Replacing residues in a minibinder against a Chloracidobacterium ferredoxin subunit

The target is a Chloracidobacterium protein classed among the ferredoxin subunits of nitrite reductase and ring-hydroxylating dioxygenase.

Target sequence: MPRVKVAALTEVRPGQMRLFALASHKVVIYNCNGRIHASEAGCPHMGASLHEGVLIGTEVTCPWHHWSFDVATGECTSNPLAPKRLMTFPATVEQGDVWVDLP

Starting binder sequence: GYEIKIKSSFSVDEDGNPYIPFIALAYDKERPEAPPLDGVSLRMKIEGGTLDPEAIERIKKIAYDMLKEIVDKMLQ

Structure prediction before any mutation:
């Protein structure tokens, strides 16, 4: 999978999430108490912009219909029987930069 | 009955402007595993780089009151 430098770590402070538009992808970067996670930008339910919701710990809540997901695992946390998961991408921090493996 | 909980965090929009999103959710006390009955979403822009605790509490109260009105009508 291609590995892309998305941002400096200082661009996403602890407790924040932020949208980044890359060549063919939109990615949300989450800073969960210093641990970085990455996901697709659209809520799996109906495509709302996840970065406009609320992030508490590793759980993001979509602003439209309030589905929530764990950004580390992609699991839907608001309804464990939900058929849809959030697509996550491997993310690492190297020398103060955030790198993401994109499909 | 129901219980309203309010979530908030810190975020940055597409133009790089910081804001605080708020989501209020109403949960059925008798069915705690069920999805929330309803919810409301509001946001507050952070201007001047300084958080205003009184504005935050005012937004939380607005979200709470809006959702309470919606759910009370739904359950009548």
């Amino acid at each position: 999978m291609p590995r892309v430098k998305v941002a400096a770590l200082t661009e996403v402070r602890p407790g924040q999430m932020r949208l980044f538009a890359l060549a063919s992808h939109k990615v949300v970067i989450y800073n969960c108490n210093g641990r970085i996670h990455a996901s697709e930008a659209g809520c799996p339910h109906m495509g709302a912009s996840l970065h406009e919701g609320v992030l508490i710990g590793t759980e993001v809540t979509c602003p439209w219909h309030h589905w929530s997901f764990d950004v580390a695992t992609g699991e839907c946390t608001s309804n464990p029987l939900a058929p849809k998961r959030l697509m996550t991408f491997p993310a690492t921090v190297e020398q103060g930069d955030v790198w993401v493996d994109l499909p | 009955g129901y219980e309203i909980k309010i979530k908030s965090s810190f975020s940055v929009d597409e133009d790089g402007n910081p804001y605080i999103p708020f989501i209020a959710l109403a949960y059925d006390k008798e069915r705690p595993e069920a999805p929330p009955l309803d919810g409301v979403s509001l946001r507050m822009k952070i201007e001047g780089g300084t958080l205003d605790p009184e504005a935050i509490e005012r937004i939380k109260k607005i979200a709470y009151d809006m959702l309470k009105e919606i759910v009370d009508k739904m359950l009548q």

Every structure and binding outcome here is computed, and none is measured.

Mutant 1. The replacement is F to H at position 10, on the binder's second strand, where F10 only grazes target G15 and Q16. With this change, the complex is predicted to form about as readily. H10 brushes the same residues and also target M17. A side chain this lightly engaged probably has little to lose by becoming more polar. The starting design stays.

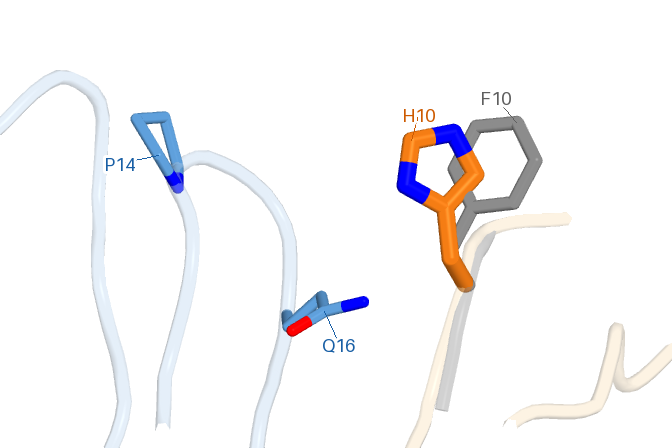
F to H at position 10 near target P14 and Q16, with the old side chain gray, the new one orange and the target's residues blue. Here and below, any dashes link polar atoms that lie close in one sampled model; the text goes by what most predictions agree on, which may be fewer bonds.

Mutant 2. The replacements are K to D at position 7, F to H at 10, P to I at 21 and V to L at 40. On the first strand, binder K7 lies against target I56, forms a salt bridge with E59 and hydrogen-bonds to T61. Binder P21, on the third strand, rests on target G53 and V54, while F10 and V40 make only glancing contact. Together these make for a worse predicted binder, with no reliable placement on the target, and the set is dropped. An acid at position 7 could repel target E59, and isoleucine may not fit where proline sits, but neither effect is isolated.

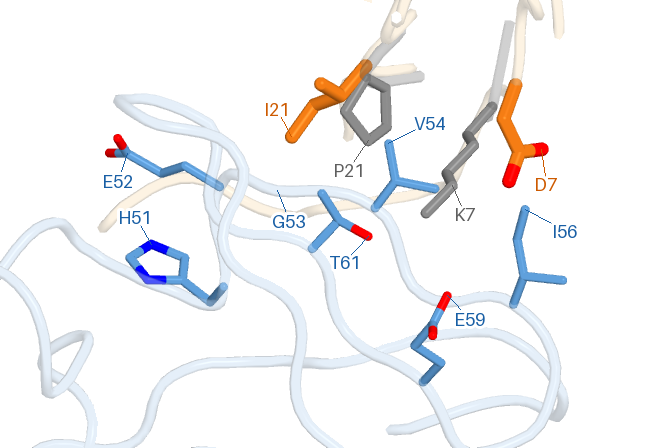
K to D at position 7 and P to I at 21, overlaid on the earlier pose near target G53, V54, I56, E59 and T61.

Mutant 3. The binder takes S to N at position 8, V to A at 12, E to S at 14 and L to D at 25. S8 skims target V54 and I56, V12 skims Q16, and E14 skims L19 and H51. Binder L25, on the third strand, presses against target H66. Set against the best design so far, the mutant is inferior in predicted binding. Its position on the target is uncertain, and it is discarded. Trading a packed leucine for a short, charged side chain is a plausible cause, though the other replacements may contribute.

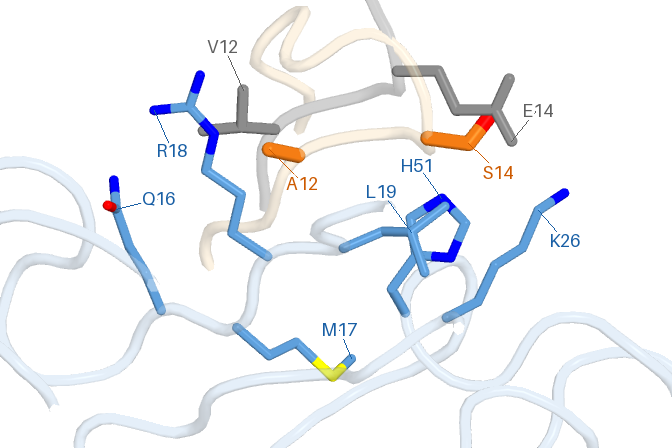
V to A at position 12 and E to S at 14, overlaid on the earlier pose near target Q16, L19, K26 and H51.

Mutant 4. This mutant combines K to W at position 7, S to F at 8, S to Y at 9 and Y to I at 19. Binder K7 engages target I56, E59 and T61, and the loop residue S9 hydrogen-bonds to the backbone of target L55. S8 and Y19 sit at the fringe of the contact. In this model, the set appears to leave the binder worse at binding the target. No dependable complex emerges, and nothing is kept. Consecutive aromatic rings may crowd this stretch, and tryptophan cannot supply lysine's charge.

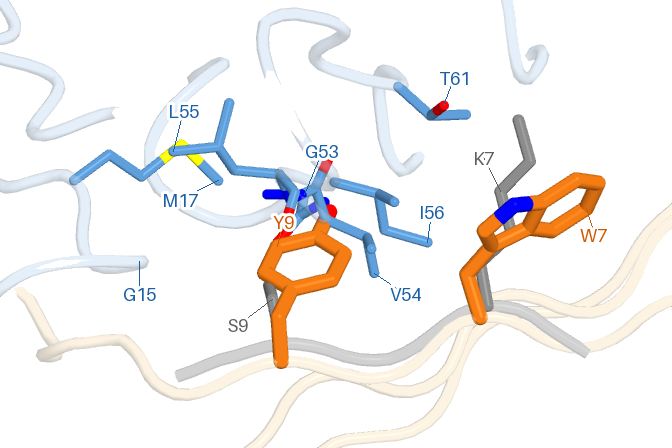
S to Y at position 9 and K to W at 7, overlaid on the earlier pose near target V54, L55, I56 and T61.

Mutant 5. The replacement is V to F at position 12, on the second strand, where valine just reaches target Q16. The computed call is that binding is flat. F12 settles against target R13, P14 and Q16, with a backbone hydrogen bond to Q16, and the binder shifts. Binder Y27 now meets target S78 and binder E33 makes a backbone hydrogen bond with target N79, but binder I23 leaves target T61. The gains and the loss may cancel. V12 stays.

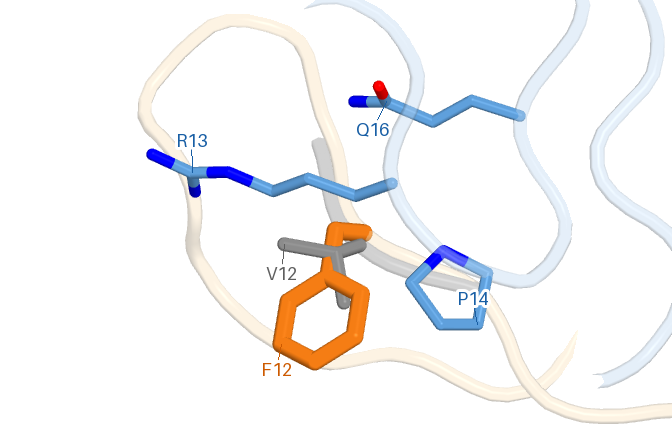
V to F at position 12, with the old binder overlaid on the new pose beside target R13, P14 and Q16.

Mutant 6. Both replacements are on the third strand: Y to W at position 19 and P to N at 21. Binder Y19 grazes target H51 and E52, and binder P21 sits on target G53 and V54. If the binder undergoes both, its complex is expected to form less readily. The model cannot place it with confidence, and the pair is dropped. Polar asparagine seems a poor substitute for a compact nonpolar ring against valine, although the tryptophan is not ruled out here.

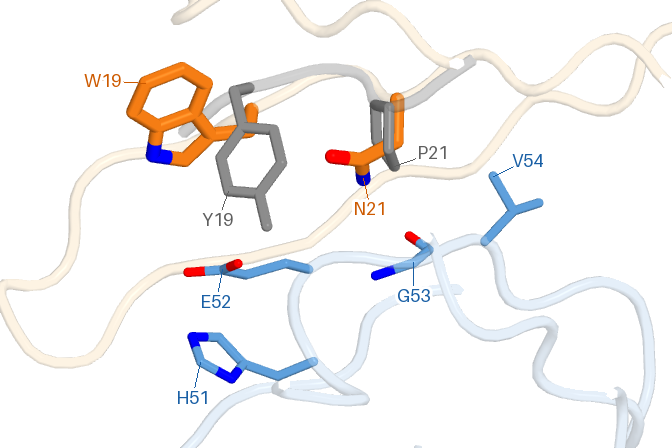
P to N at position 21 and Y to W at 19, overlaid on the earlier pose near target H51, E52, G53 and V54.

Mutant 7. The replacements are S to N at position 9 and G to N at 16. Binder S9 hydrogen-bonds to the backbone of target L55, while G16 has no lasting contact. The pair makes for an essentially unchanged binder in the prediction. N9 keeps the L55 bond and also reaches the backbone of target G15, and N16 hydrogen-bonds to target R18. Such bonds may do little more than replace bonds to water. Neither replacement is carried forward.

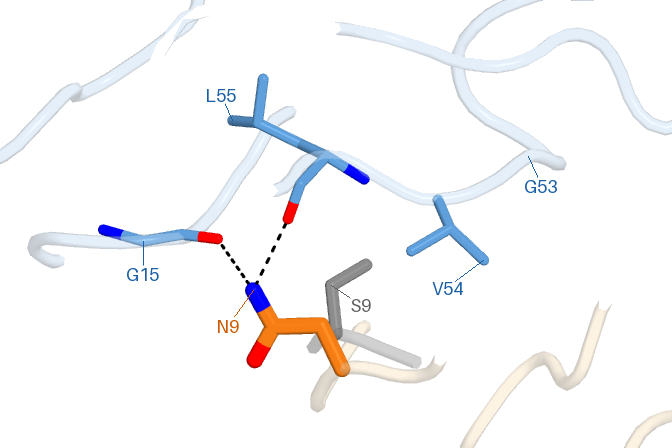
S to N at position 9 beside target G15, G53, V54 and L55.

Mutant 8. The binder takes F to V at position 10 and Y to S at 19, where the rings lightly touch target G15 and Q16, and H51 and E52, respectively. Compared with the best design so far, its modelled binding is about the same. The binder shifts, V10 brushes target N33, and S19 makes no consistent contact. Neither ring seems essential, and the starting design remains.

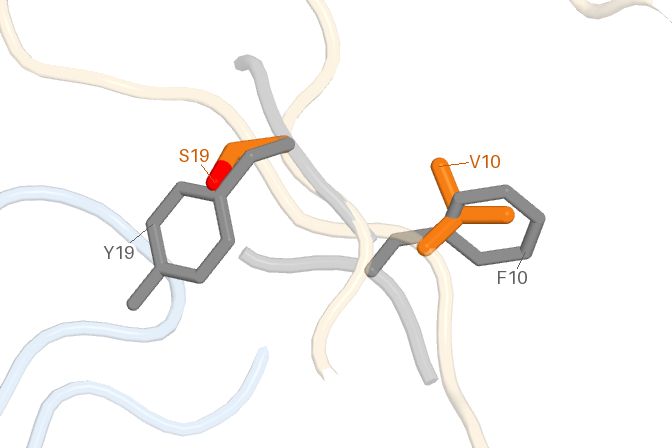
F to V at position 10 and Y to S at 19, with the old binder overlaid on the new pose and no target residue close enough to draw.

Mutant 9. The replacement is S to M at position 41, on the fourth strand. The serine hydrogen-bonds to target H66 and to the backbone of target P63. In this model, methionine appears to leave the binder worse at binding, with no trustworthy docked position. It lacks the hydroxyl for those bonds and needs more room, so the site probably calls for a small polar side chain. S41 is retained.

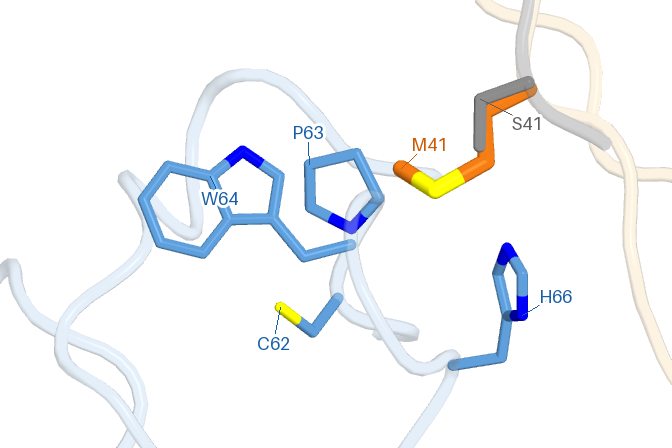
S to M at position 41, overlaid on the earlier pose near target C62, P63, W64 and H66.

Mutant 10. The replacements are F to M at position 10, E to Q at 14, Y to Q at 19 and G to Q at 39. All the old residues touch the target only lightly: F10 at G15 and Q16, E14 at L19 and H51, Y19 at H51 and E52, and G39 at H66. The prediction is that binding is down. The complex is poorly defined, and the set is rejected. Such faint contacts do not explain the loss, though a side chain at position 39 might crowd target H66.

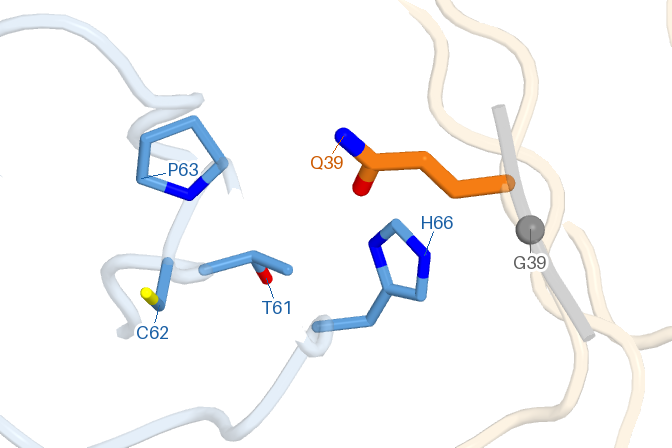
G to Q at position 39 beside target T61, C62, P63 and H66.

Mutant 11. The binder takes G to Q at position 49, in a loop, and D to K at 65, in its helix. Neither old residue keeps contact with the target. With both changes, the complex is predicted to form about as readily. The new side chains also stay clear, but the binder shifts: its E33 gains a backbone hydrogen bond with target N79, and its I23 loses contact with target T61. That exchange appears to bring no net benefit, and neither replacement is kept.

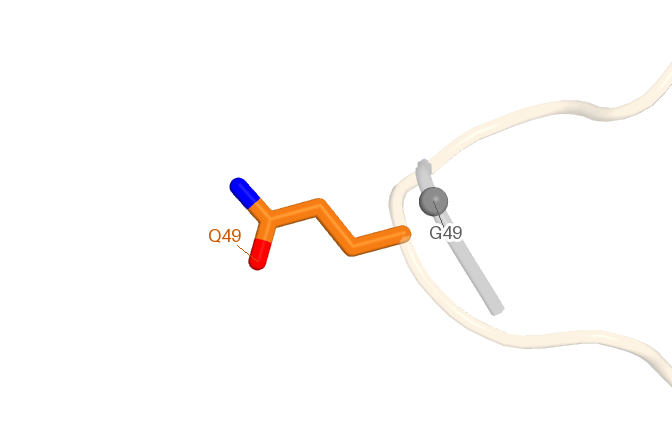
G to Q at position 49, with the old binder overlaid on the new pose and no target residue close enough to draw.

Mutant 12. The replacements are Y to F at position 19, which skims target H51 and E52, and K to R at 61, a helix position with no regular target contact. They make for a binder of much the same predicted strength. Neither F19 nor R61 holds on to the target, so these conservative changes probably leave the important contacts alone. The starting design stays.

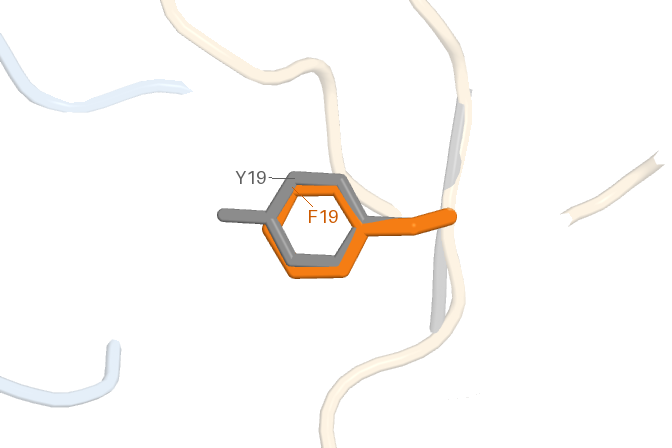
Y to F at position 19, with the old binder overlaid on the new pose and no target residue close enough to draw.

Mutant 13. This mutant pairs P to S at position 36, in a loop, with K to R at 61. Neither old residue has a lasting contact with the target. Set against the best design so far, it is far superior in predicted binding. S36 and R61 make no steady contact either, so the contacts do not explain the gain. Serine might let the loop relax, but it is not tested without R61. Both are carried forward in the new best design so far.

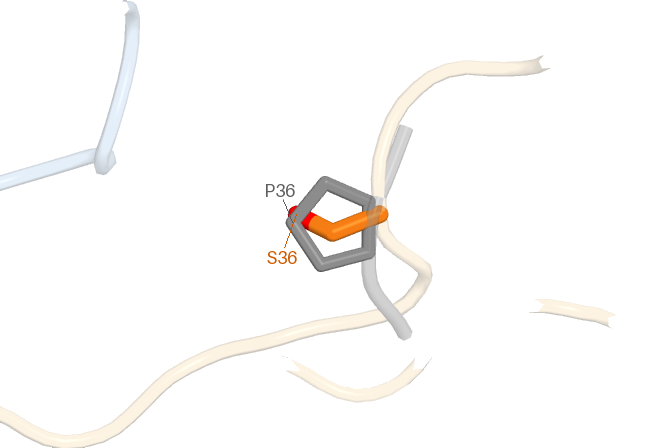
P to S at position 36, with no target residue close enough to draw.

Mutant 14. The replacements are S to K at position 8, Y to W at 19, P to F at 21 and G to S at 39. Binder P21 rests on target G53 and V54, while S8, Y19 and G39 only brush the target. In this model, the set appears to leave the binder far worse at binding, without a credible docked arrangement. Phenylalanine may be too large for the space at position 21, although any of the four could contribute. Mutant 13 remains the best design so far.

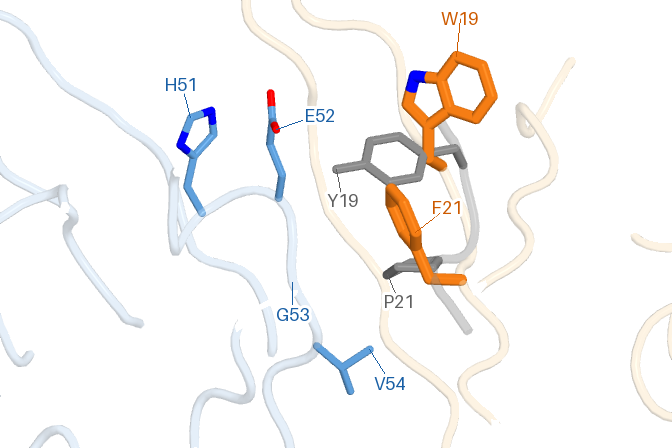
P to F at position 21 and Y to W at 19, overlaid on the earlier pose near target H51, E52, G53 and V54.

Mutant 15. The only replacement is P to T at position 21, over target G53 and V54. The computed call is that binding is sharply down, and the binder has no reliable position on the target. This isolates the proline, which is also missing from the mutants carrying I, N or F here, all predicted to bind worse. Since even a small substitute fares badly, the ring's shape or its restraint of the backbone probably matters more than size alone. P21 stays.

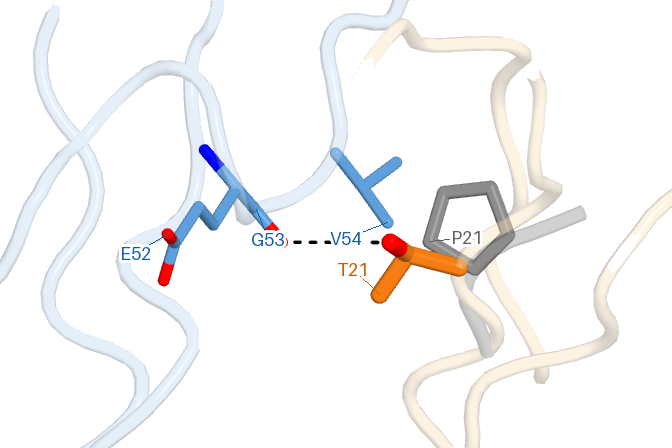
P to T at position 21 beside target E52, G53 and V54.

Mutant 16. The replacement is P to E at position 18, on the third strand, where proline makes no sustained contact with the target. If the binder undergoes it, the complex is predicted to form far more readily. E18 makes a salt bridge with R13, in a target loop. Elsewhere, binder K7 now packs against target V54 and T61, and binder S9 against V54. The charge pair likely helps seat the binder, and removing a proline may also suit this part of the strand. This mutant becomes the best design so far.

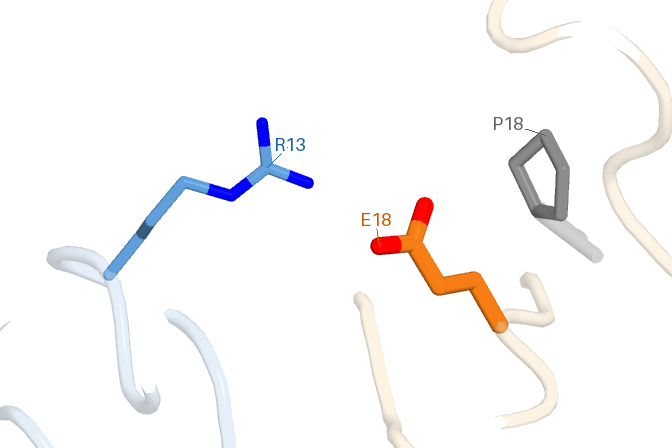
P to E at position 18 beside target R13.

Mutant 17. The replacements are Y to W at position 19, G to D at 49 in a loop, and P to S at 53 and I to K at 70 in the helix. None of the old residues has a steady target contact in the current design. The set makes for a better predicted binder. The new residues also lack steady contacts, so the interface offers no direct explanation. Effects on the binder's fold or surface charge are possible, and no single replacement can be credited. All four are kept.

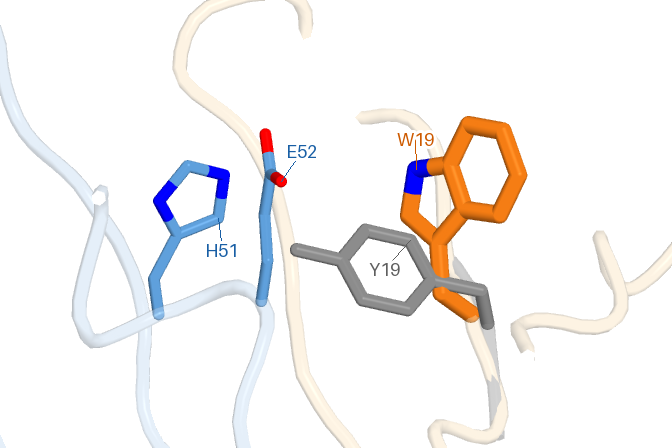
Y to W at position 19 near target H51 and E52.

Mutant 17 is the best design overall, combining its own replacements with those of mutants 13 and 16. It is predicted to bind far better than the starting design, with a confidently modelled interface.

Final binder sequence: GYEIKIKSSFSVDEDGNEWIPFIALAYDKERPEAPSLDGVSLRMKIEGDTLDSEAIERIKRIAYDMLKEKVDKMLQ

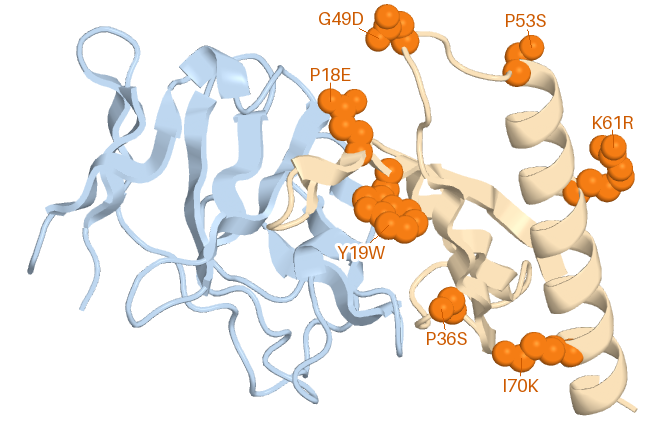
The whole final complex, with the target pale blue, the binder pale orange and the side chains that differ from the start as orange spheres.

The predictions favor a binder that covers target G53, V54, T61 and H66 with nonpolar side chains: proline at position 21, isoleucine at 23 and leucine at 25. They favor small polar residues where the target offers its backbone, with serine at 41 for target P63 and the nearby H66, and serine or asparagine at 9 for target L55. Charges are matched at binder K7 with target E59, binder E14 with target K26, and binder E18 with target R13, though only the last is tested by a single replacement.

In the final model, binder F10 and V12 also pair backbone to backbone with target M17, and V12 with L19. Binder S11 hydrogen-bonds to the backbone of target H51, and binder R43 lies against target E52. Positions 10 and 19 tolerate varied side chains, and replacements away from the interface can help for reasons the contacts do not reveal.

The predictions argue most clearly against replacing binder P21 or putting a long nonpolar side chain at 41. With less certainty, since these changes come in groups, they also disfavor an acid at 7 or 25, bulky rings across 7 to 9, and anything larger than glycine at 39.